Side-chain replacements in an antibody Fv against a Bacillota HTH cro/C1-type protein

The surface this Fv covers is a patch of helices and adjoining loops on an HTH cro/C1-type domain-containing protein from Bacillota. It mixes basic, acidic and hydrophobic side chains with exposed backbone.

Target sequence: MTKKVIVKIHELTKEKGISLRELSRLTDIRHAALSELANQKRQNINFKHIEKIAEAFNIEDIRDIIDFDKNNY

Starting Fv: VH: EVQLVESGGGLVQPGGSLRLSCAASGFDITKVSMHWVRQAPGKGLEWVASIIPVLDKTYYADSVKGRFTISADTSKNTAYLQMNSLRAEDTAVYYCARTFELSTDELAMAYWGQGTLVTVSS VL: DIQMTQSPSSLSASVGDRVTITCRASQSIDNDLAWYQQKPGKAPKLLIYSATSLQSGVPSRFSGSRSGTDFTLTISSLQPEDFATYYCQQDYSVRDTFGEGTKVEIK

Numbering runs sequentially along each chain. Binder residues carry a VH or VL label, and unlabelled residues belong to the target. At the start, CDR-H2 lies against K16, L26 and E55 to N58, CDR-H3 follows G17 to E22, and VL meets R21, R25 and L26.

All structures and effects here come from comparing computed models of the complex, with nothing measured. Each variant is judged against the reference, the best design up to that point.

1. Following VH D105F/VL Y92H, the complex shows greatly impaired predicted binding. In the reference, VH D105 in CDR-H3 packs against R21 and hydrogen-bonds to it through backbone, while VL Y92 only grazes R25. The variant cannot be placed reliably on the target. A bulky ring may suit that polar spot poorly, though either replacement could be responsible.

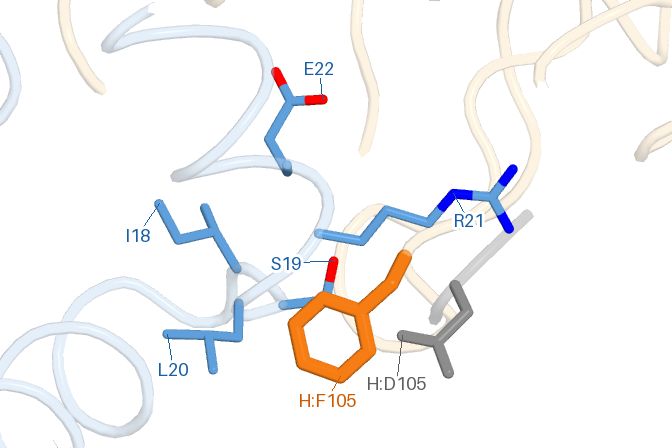
VH D105F overlaid on the reference pose near target I18 to E22, with the old side chain gray, the new one orange and the target blue. Here and below, any dashes link polar atoms that lie close in one sampled model; the text counts only contacts that most of the models share.

2. With VL N31S/D96P, the Fv is predicted to bind about as strongly as before. VL position 31 in CDR-L1 has no lasting contact as either residue. VL D96 in CDR-L3 forms a salt bridge with R25, which proline gives up. That bridge therefore looks dispensable, but without a gain the starting design remains the reference.

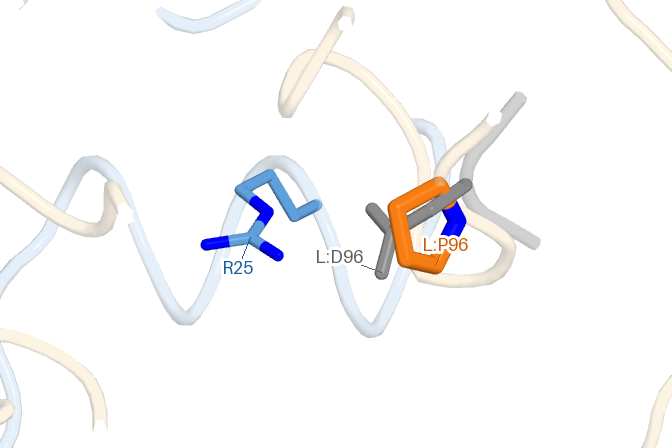
VL D96P beside target R25.

3. As far as modelled binding goes, VH T104I/L107G with VL Y92W is highly detrimental. VH T104 has a backbone hydrogen bond to S19, VH L107 rests on E22, and VL Y92 sits at the edge of R25. No dependable pose emerges afterwards. Glycine removes a packing side chain and may loosen CDR-H3, but its share cannot be separated from the others.

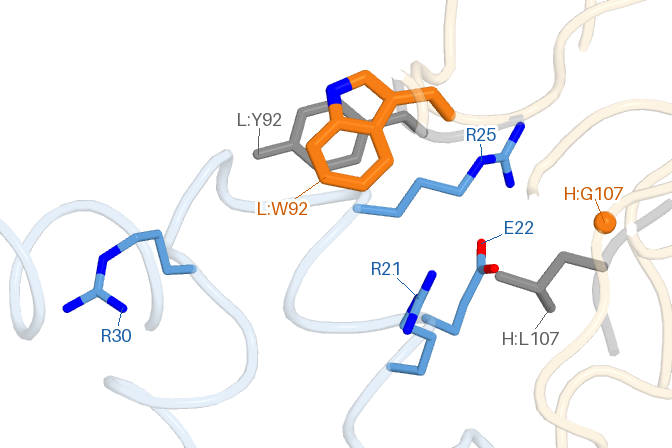
VH L107G and VL Y92W with target R21, E22, R25 and R30.

4. The VH E106R/VL D91Q change seems to help predicted binding. VH E106 only brushes R21, and the arginine makes no consistent contact. VL D91 has a backbone hydrogen bond to R25, which the glutamine merely skims in this model, and VH L107 comes off E22. These contacts do not explain the gain. Both replacements carry forward into the new reference.

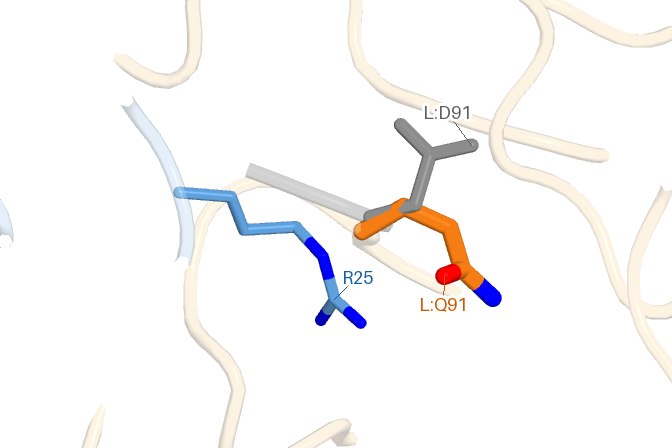
VL D91Q next to target R25.

5. For VH S33Y/D105S with VL D96M, the predicted outcome is a large loss of affinity. VH S33 in CDR-H1 lightly touches E22, VH D105 packs against R21, and VL D96 pairs with R25. The variant has no trustworthy pose. Losing the VL D96 bridge is tolerated in variant 2, so I suspect crowding by tyrosine or the missing VH aspartate, although methionine could bring its own problems.

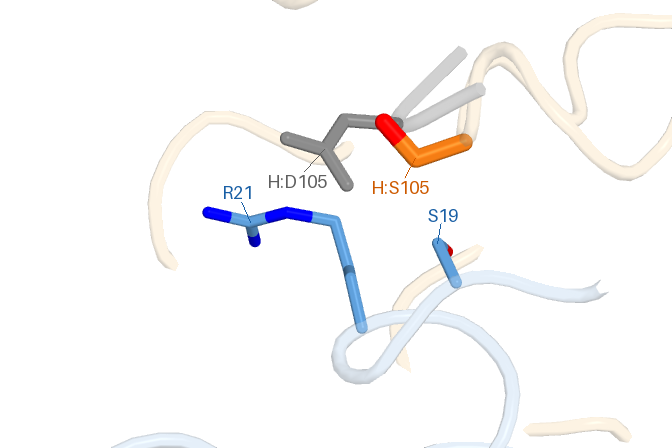
VH D105S alongside target S19 and R21.

6. Following VH K31R/I52L/P53L, the complex shows improved binding in the prediction. VH positions 31 and 53 make no stable target contact before or after, and VH L52 packs on L26 as the isoleucine does. The new contact comes from the unchanged VH V54, which now lies against K16. Replacing the neighbouring proline may let CDR-H2 settle differently, but no variant isolates that effect. This becomes the reference, with all three replacements kept.

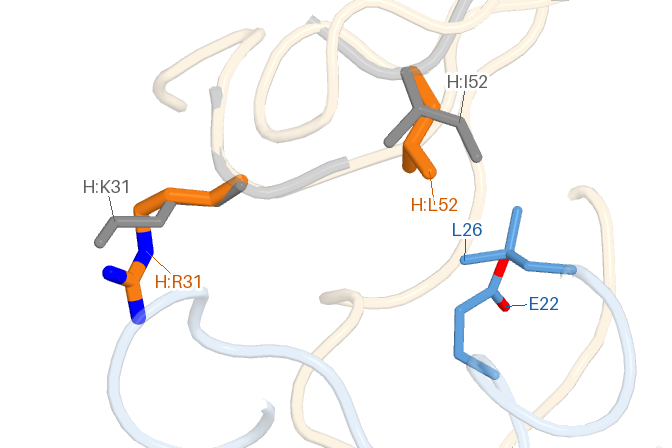
VH I52L and K31R with target E22 and L26.

7. With VH D56W/K57S/Y59V, the Fv is expected to bind more weakly. VH K57 hydrogen-bonds to N58 and the E55 backbone while packing on A56, whereas the short serine only grazes L26. Valine loses the packing of VH Y59 on L26, and VH position 56 stays out of contact. VH L55 also loses its backbone bond to N58. New contacts from VH L52 to E22 and VL D30 to R21 apparently cannot compensate.

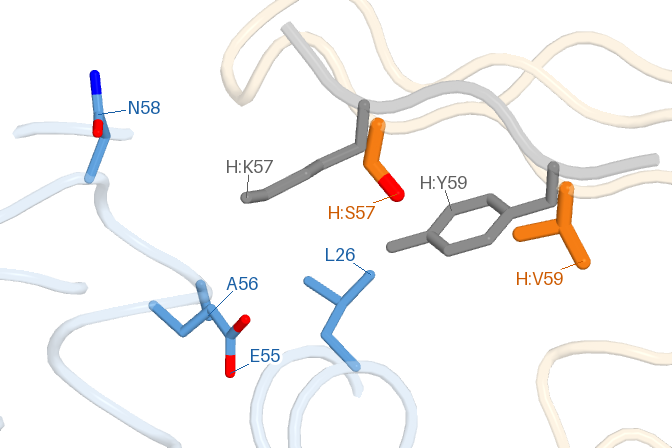
VH K57S and Y59V with target L26, E55, A56 and N58.

8. For computed binding, VH S103Q/T104L with VL V94S is strongly detrimental. VH Q103 keeps the backbone-to-backbone hydrogen bond with G17 and adds packing there, but VH L104 loses the threonine's backbone bond to S19. VL V94 packs on both R25 and L26, while the small, polar serine hardly reaches R25. These losses plausibly outweigh a new salt bridge between VH D105 and R21.

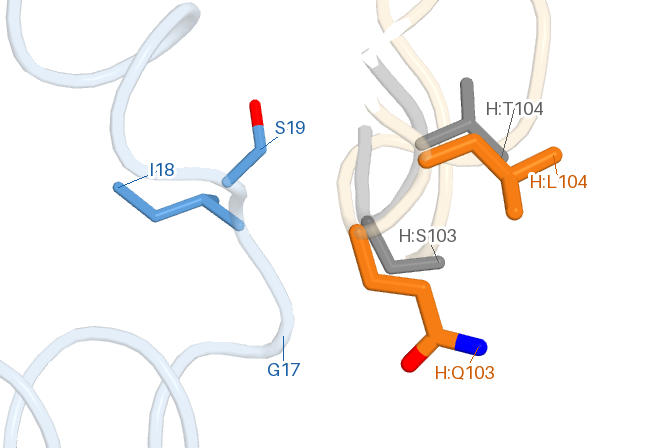
VH S103Q and T104L along target G17, I18 and S19.

9. The VH L52A/L107P change seems to hurt predicted binding badly. VH A52 still touches L26. VH L107, which packs on R21 and R25 in this reference, keeps only R25 as proline. Meanwhile, VH V54 gains packing on I18 and VH L55 on L26 and A56, but the hydrogen bonds from VH L55 and K57 to the E55–N58 stretch disappear. CDR-H2 may be shifting to fill the space that alanine leaves.

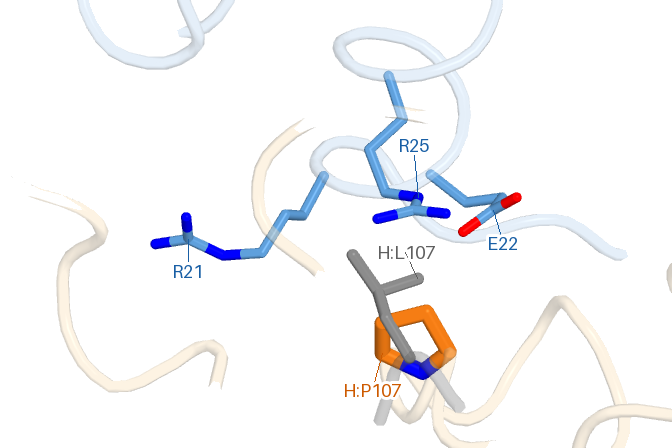
VH L107P with target R21, E22 and R25.

10. For VH S103F/D105N, the prediction is a steep drop in affinity. VH S103 pairs its backbone with G17, and VH D105 lightly touches S19 and R21 in this reference. The variant finds no convincing pose. Phenylalanine may be too large for such a close backbone approach, and asparagine removes a negative charge near R21. Either or both could matter.

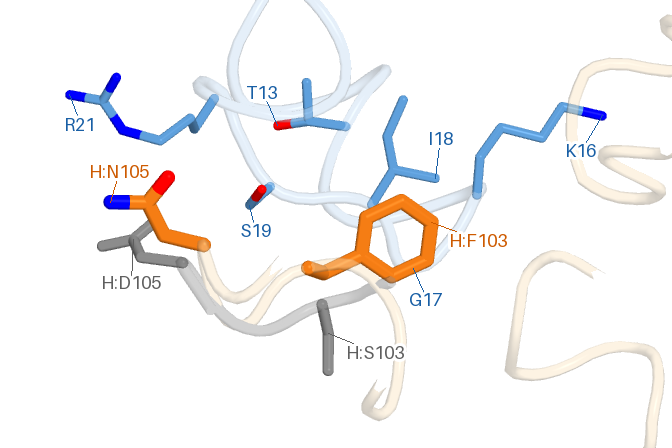
VH S103F and D105N overlaid on the reference pose, with target T13, K16, G17, I18, S19 and R21.

11. Following VH L102A with VL Q91N/D96A, modelled binding is severely impaired. VH L102 packs on I18 and E22 and pairs its backbone with S19. VL Q91 has a backbone hydrogen bond to R25 in this reference, and VL D96 supplies its salt bridge. The variant's placement is too uncertain to assign contacts. Trimming the leucine's hydrophobic surface is a plausible cause, though it is not tested alone.

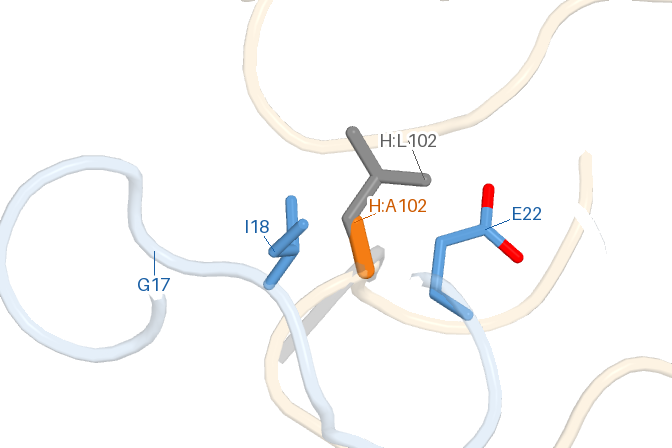
VH L102A facing target G17, I18 and E22.

12. With VH L55S/S103N, the Fv is predicted to bind far more weakly. VH L55 packs on K16 and F57 and has a backbone bond to N58, and serine retains only the F57 contact. VH K57 also lets go of N58, and VL V94 of L26. VH N103 keeps the G17 bond and packs on G17 and I18, while VH V54 also reaches I18. Extra contact there does not seem to make up for a weakened CDR-H2.

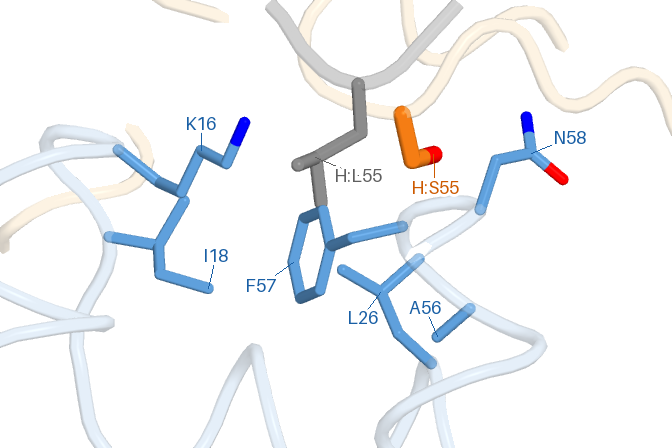
VH L55S among target K16, I18, L26, A56, F57 and N58.

13. In terms of predicted binding, VH S103T/D105S with VL V94E is very detrimental. VH T103 packs on G17 but loses the backbone hydrogen bond, and VH S105 packs on R21 without the aspartate's charge. VL E94 keeps the valine's packing on R25 and L26 and adds a salt bridge to R25, but it also sits close to the acidic E22. That repulsion and the lost bond are both reasonable suspects.

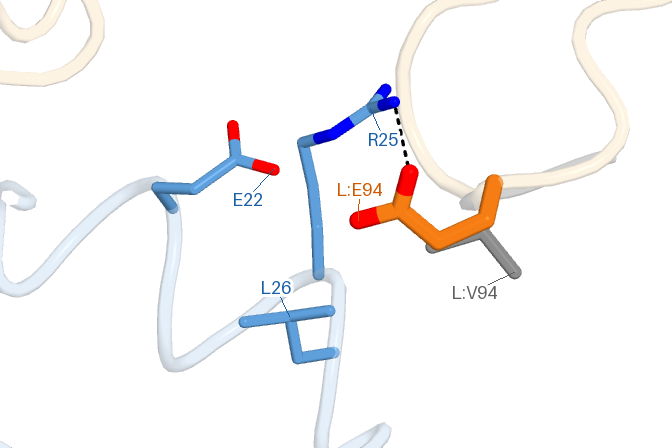
VL V94E with target E22, R25 and L26.

14. The VH S33Y/L55Y change with VL V94I seems to hurt a great deal in the prediction. All three add bulk: at VH S33 beside E22, at VH L55 against K16, F57 and N58, and at VL V94 against R25 and L26. The model cannot settle on a pose. Crowding is a sensible guess, and VH S33Y also appears in variant 5, which fares similarly.

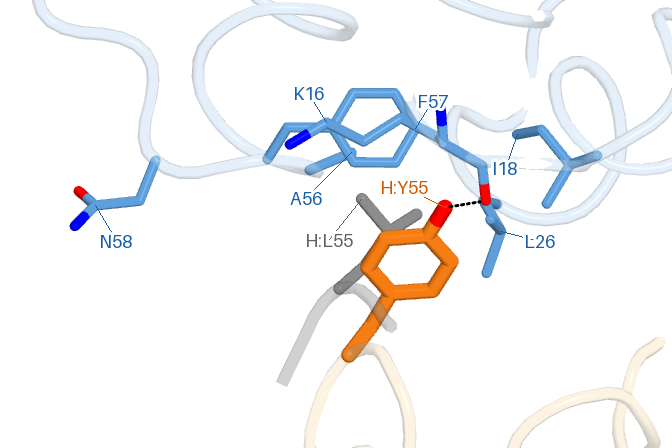
VH L55Y with target K16, I18, L26, A56, F57 and N58.

15. For VH L52M/L102M/D105K, the predicted outcome is a major loss of affinity. Flexible methionines replace the branched leucines that pack on L26 (VH L52) and on I18 and E22 (VH L102). Lysine reverses the charge at VH position 105, next to S19 and R21. No reliable pose results, so repulsion from R21 and poorer packing both remain conjecture.

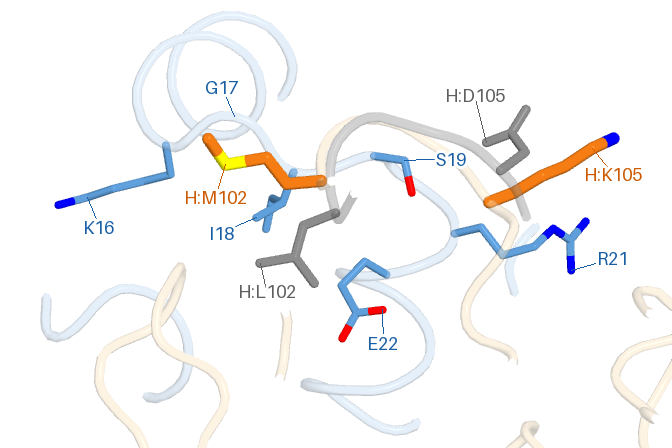
VH L102M and D105K overlaid on the reference pose, with target K16, G17, I18, S19, R21 and E22.

16. Following VH L107E with VL D32G/D96P, the complex shows improved predicted binding. Where leucine only packs on R21 and R25, VH E107 forms salt bridges with both and still packs on R21. VL D32 and D96 give up their bridges to R21 and R25 respectively, and VL S93 loses its backbone bond to R25, but VL D30 now pairs with R21. One well-placed carboxylate may serve the two arginines better, though it is not tested alone. All three replacements are kept.

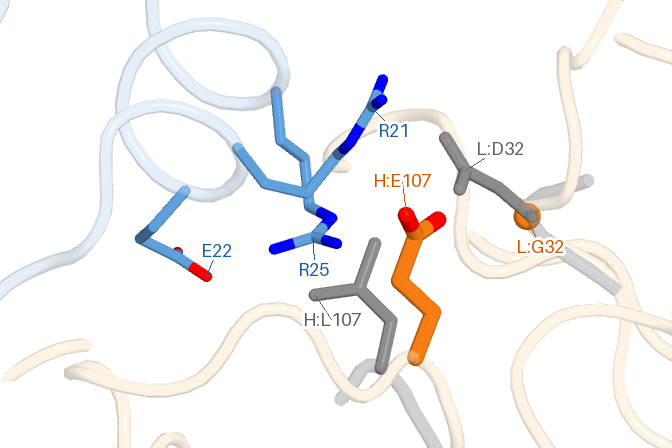
VH L107E and VL D32G with target R21, E22 and R25.

Variant 16 is the best design overall, with a confidently modelled interface and much better predicted binding than the start. It carries VH K31R/I52L/P53L/E106R/L107E and VL D32G/D91Q/D96P.

Final Fv: VH: EVQLVESGGGLVQPGGSLRLSCAASGFDITRVSMHWVRQAPGKGLEWVASILLVLDKTYYADSVKGRFTISADTSKNTAYLQMNSLRAEDTAVYYCARTFELSTDREAMAYWGQGTLVTVSS VL: DIQMTQSPSSLSASVGDRVTITCRASQSIDNGLAWYQQKPGKAPKLLIYSATSLQSGVPSRFSGSRSGTDFTLTISSLQPEDFATYYCQQQYSVRPTFGEGTKVEIK

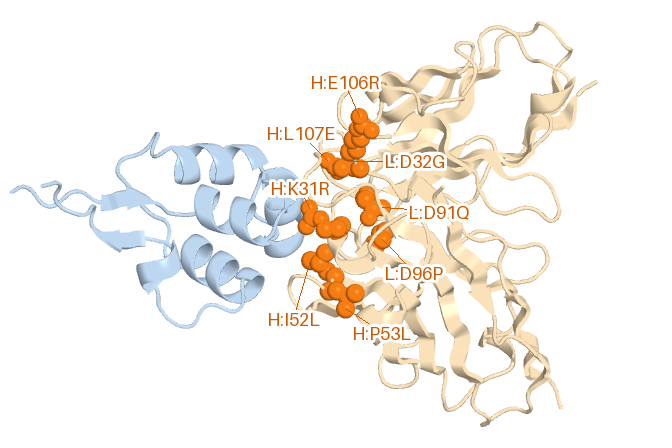
The whole final complex, with the target pale blue, the binder pale orange and side chains that differ from the start as orange spheres.

So what does this target want? Every variant combines replacements, so the preferences at single positions are inferences. Along G17 to S19, the predictions favor close backbone pairing with CDR-H3, with leucine at VH 102 covering I18 and E22, and serine and threonine at VH 103 and 104. They also favor aspartate at VH 105, which in the final model bonds to S19 and packs on R21. Every variant that alters any of these four positions fares much worse.

Around K16, L26 and F57, the predictions favor medium-sized aliphatic side chains: VH L52, V54 and L55, plus VL V94. VH K57 provides the long, polar reach to E55 and N58. For R21 and R25, they favor well-placed acids at VH 107 and VL 30, while those at VL 32, 91 and 96 can be given up in the combinations tried.

The models argue against shrinking the packing leucines, adding aromatic bulk at VH 33, 55, 103 or 105, placing an acid at VL 94 beside E22, and trading the hydrogen bonds of CDR-H2 for extra packing.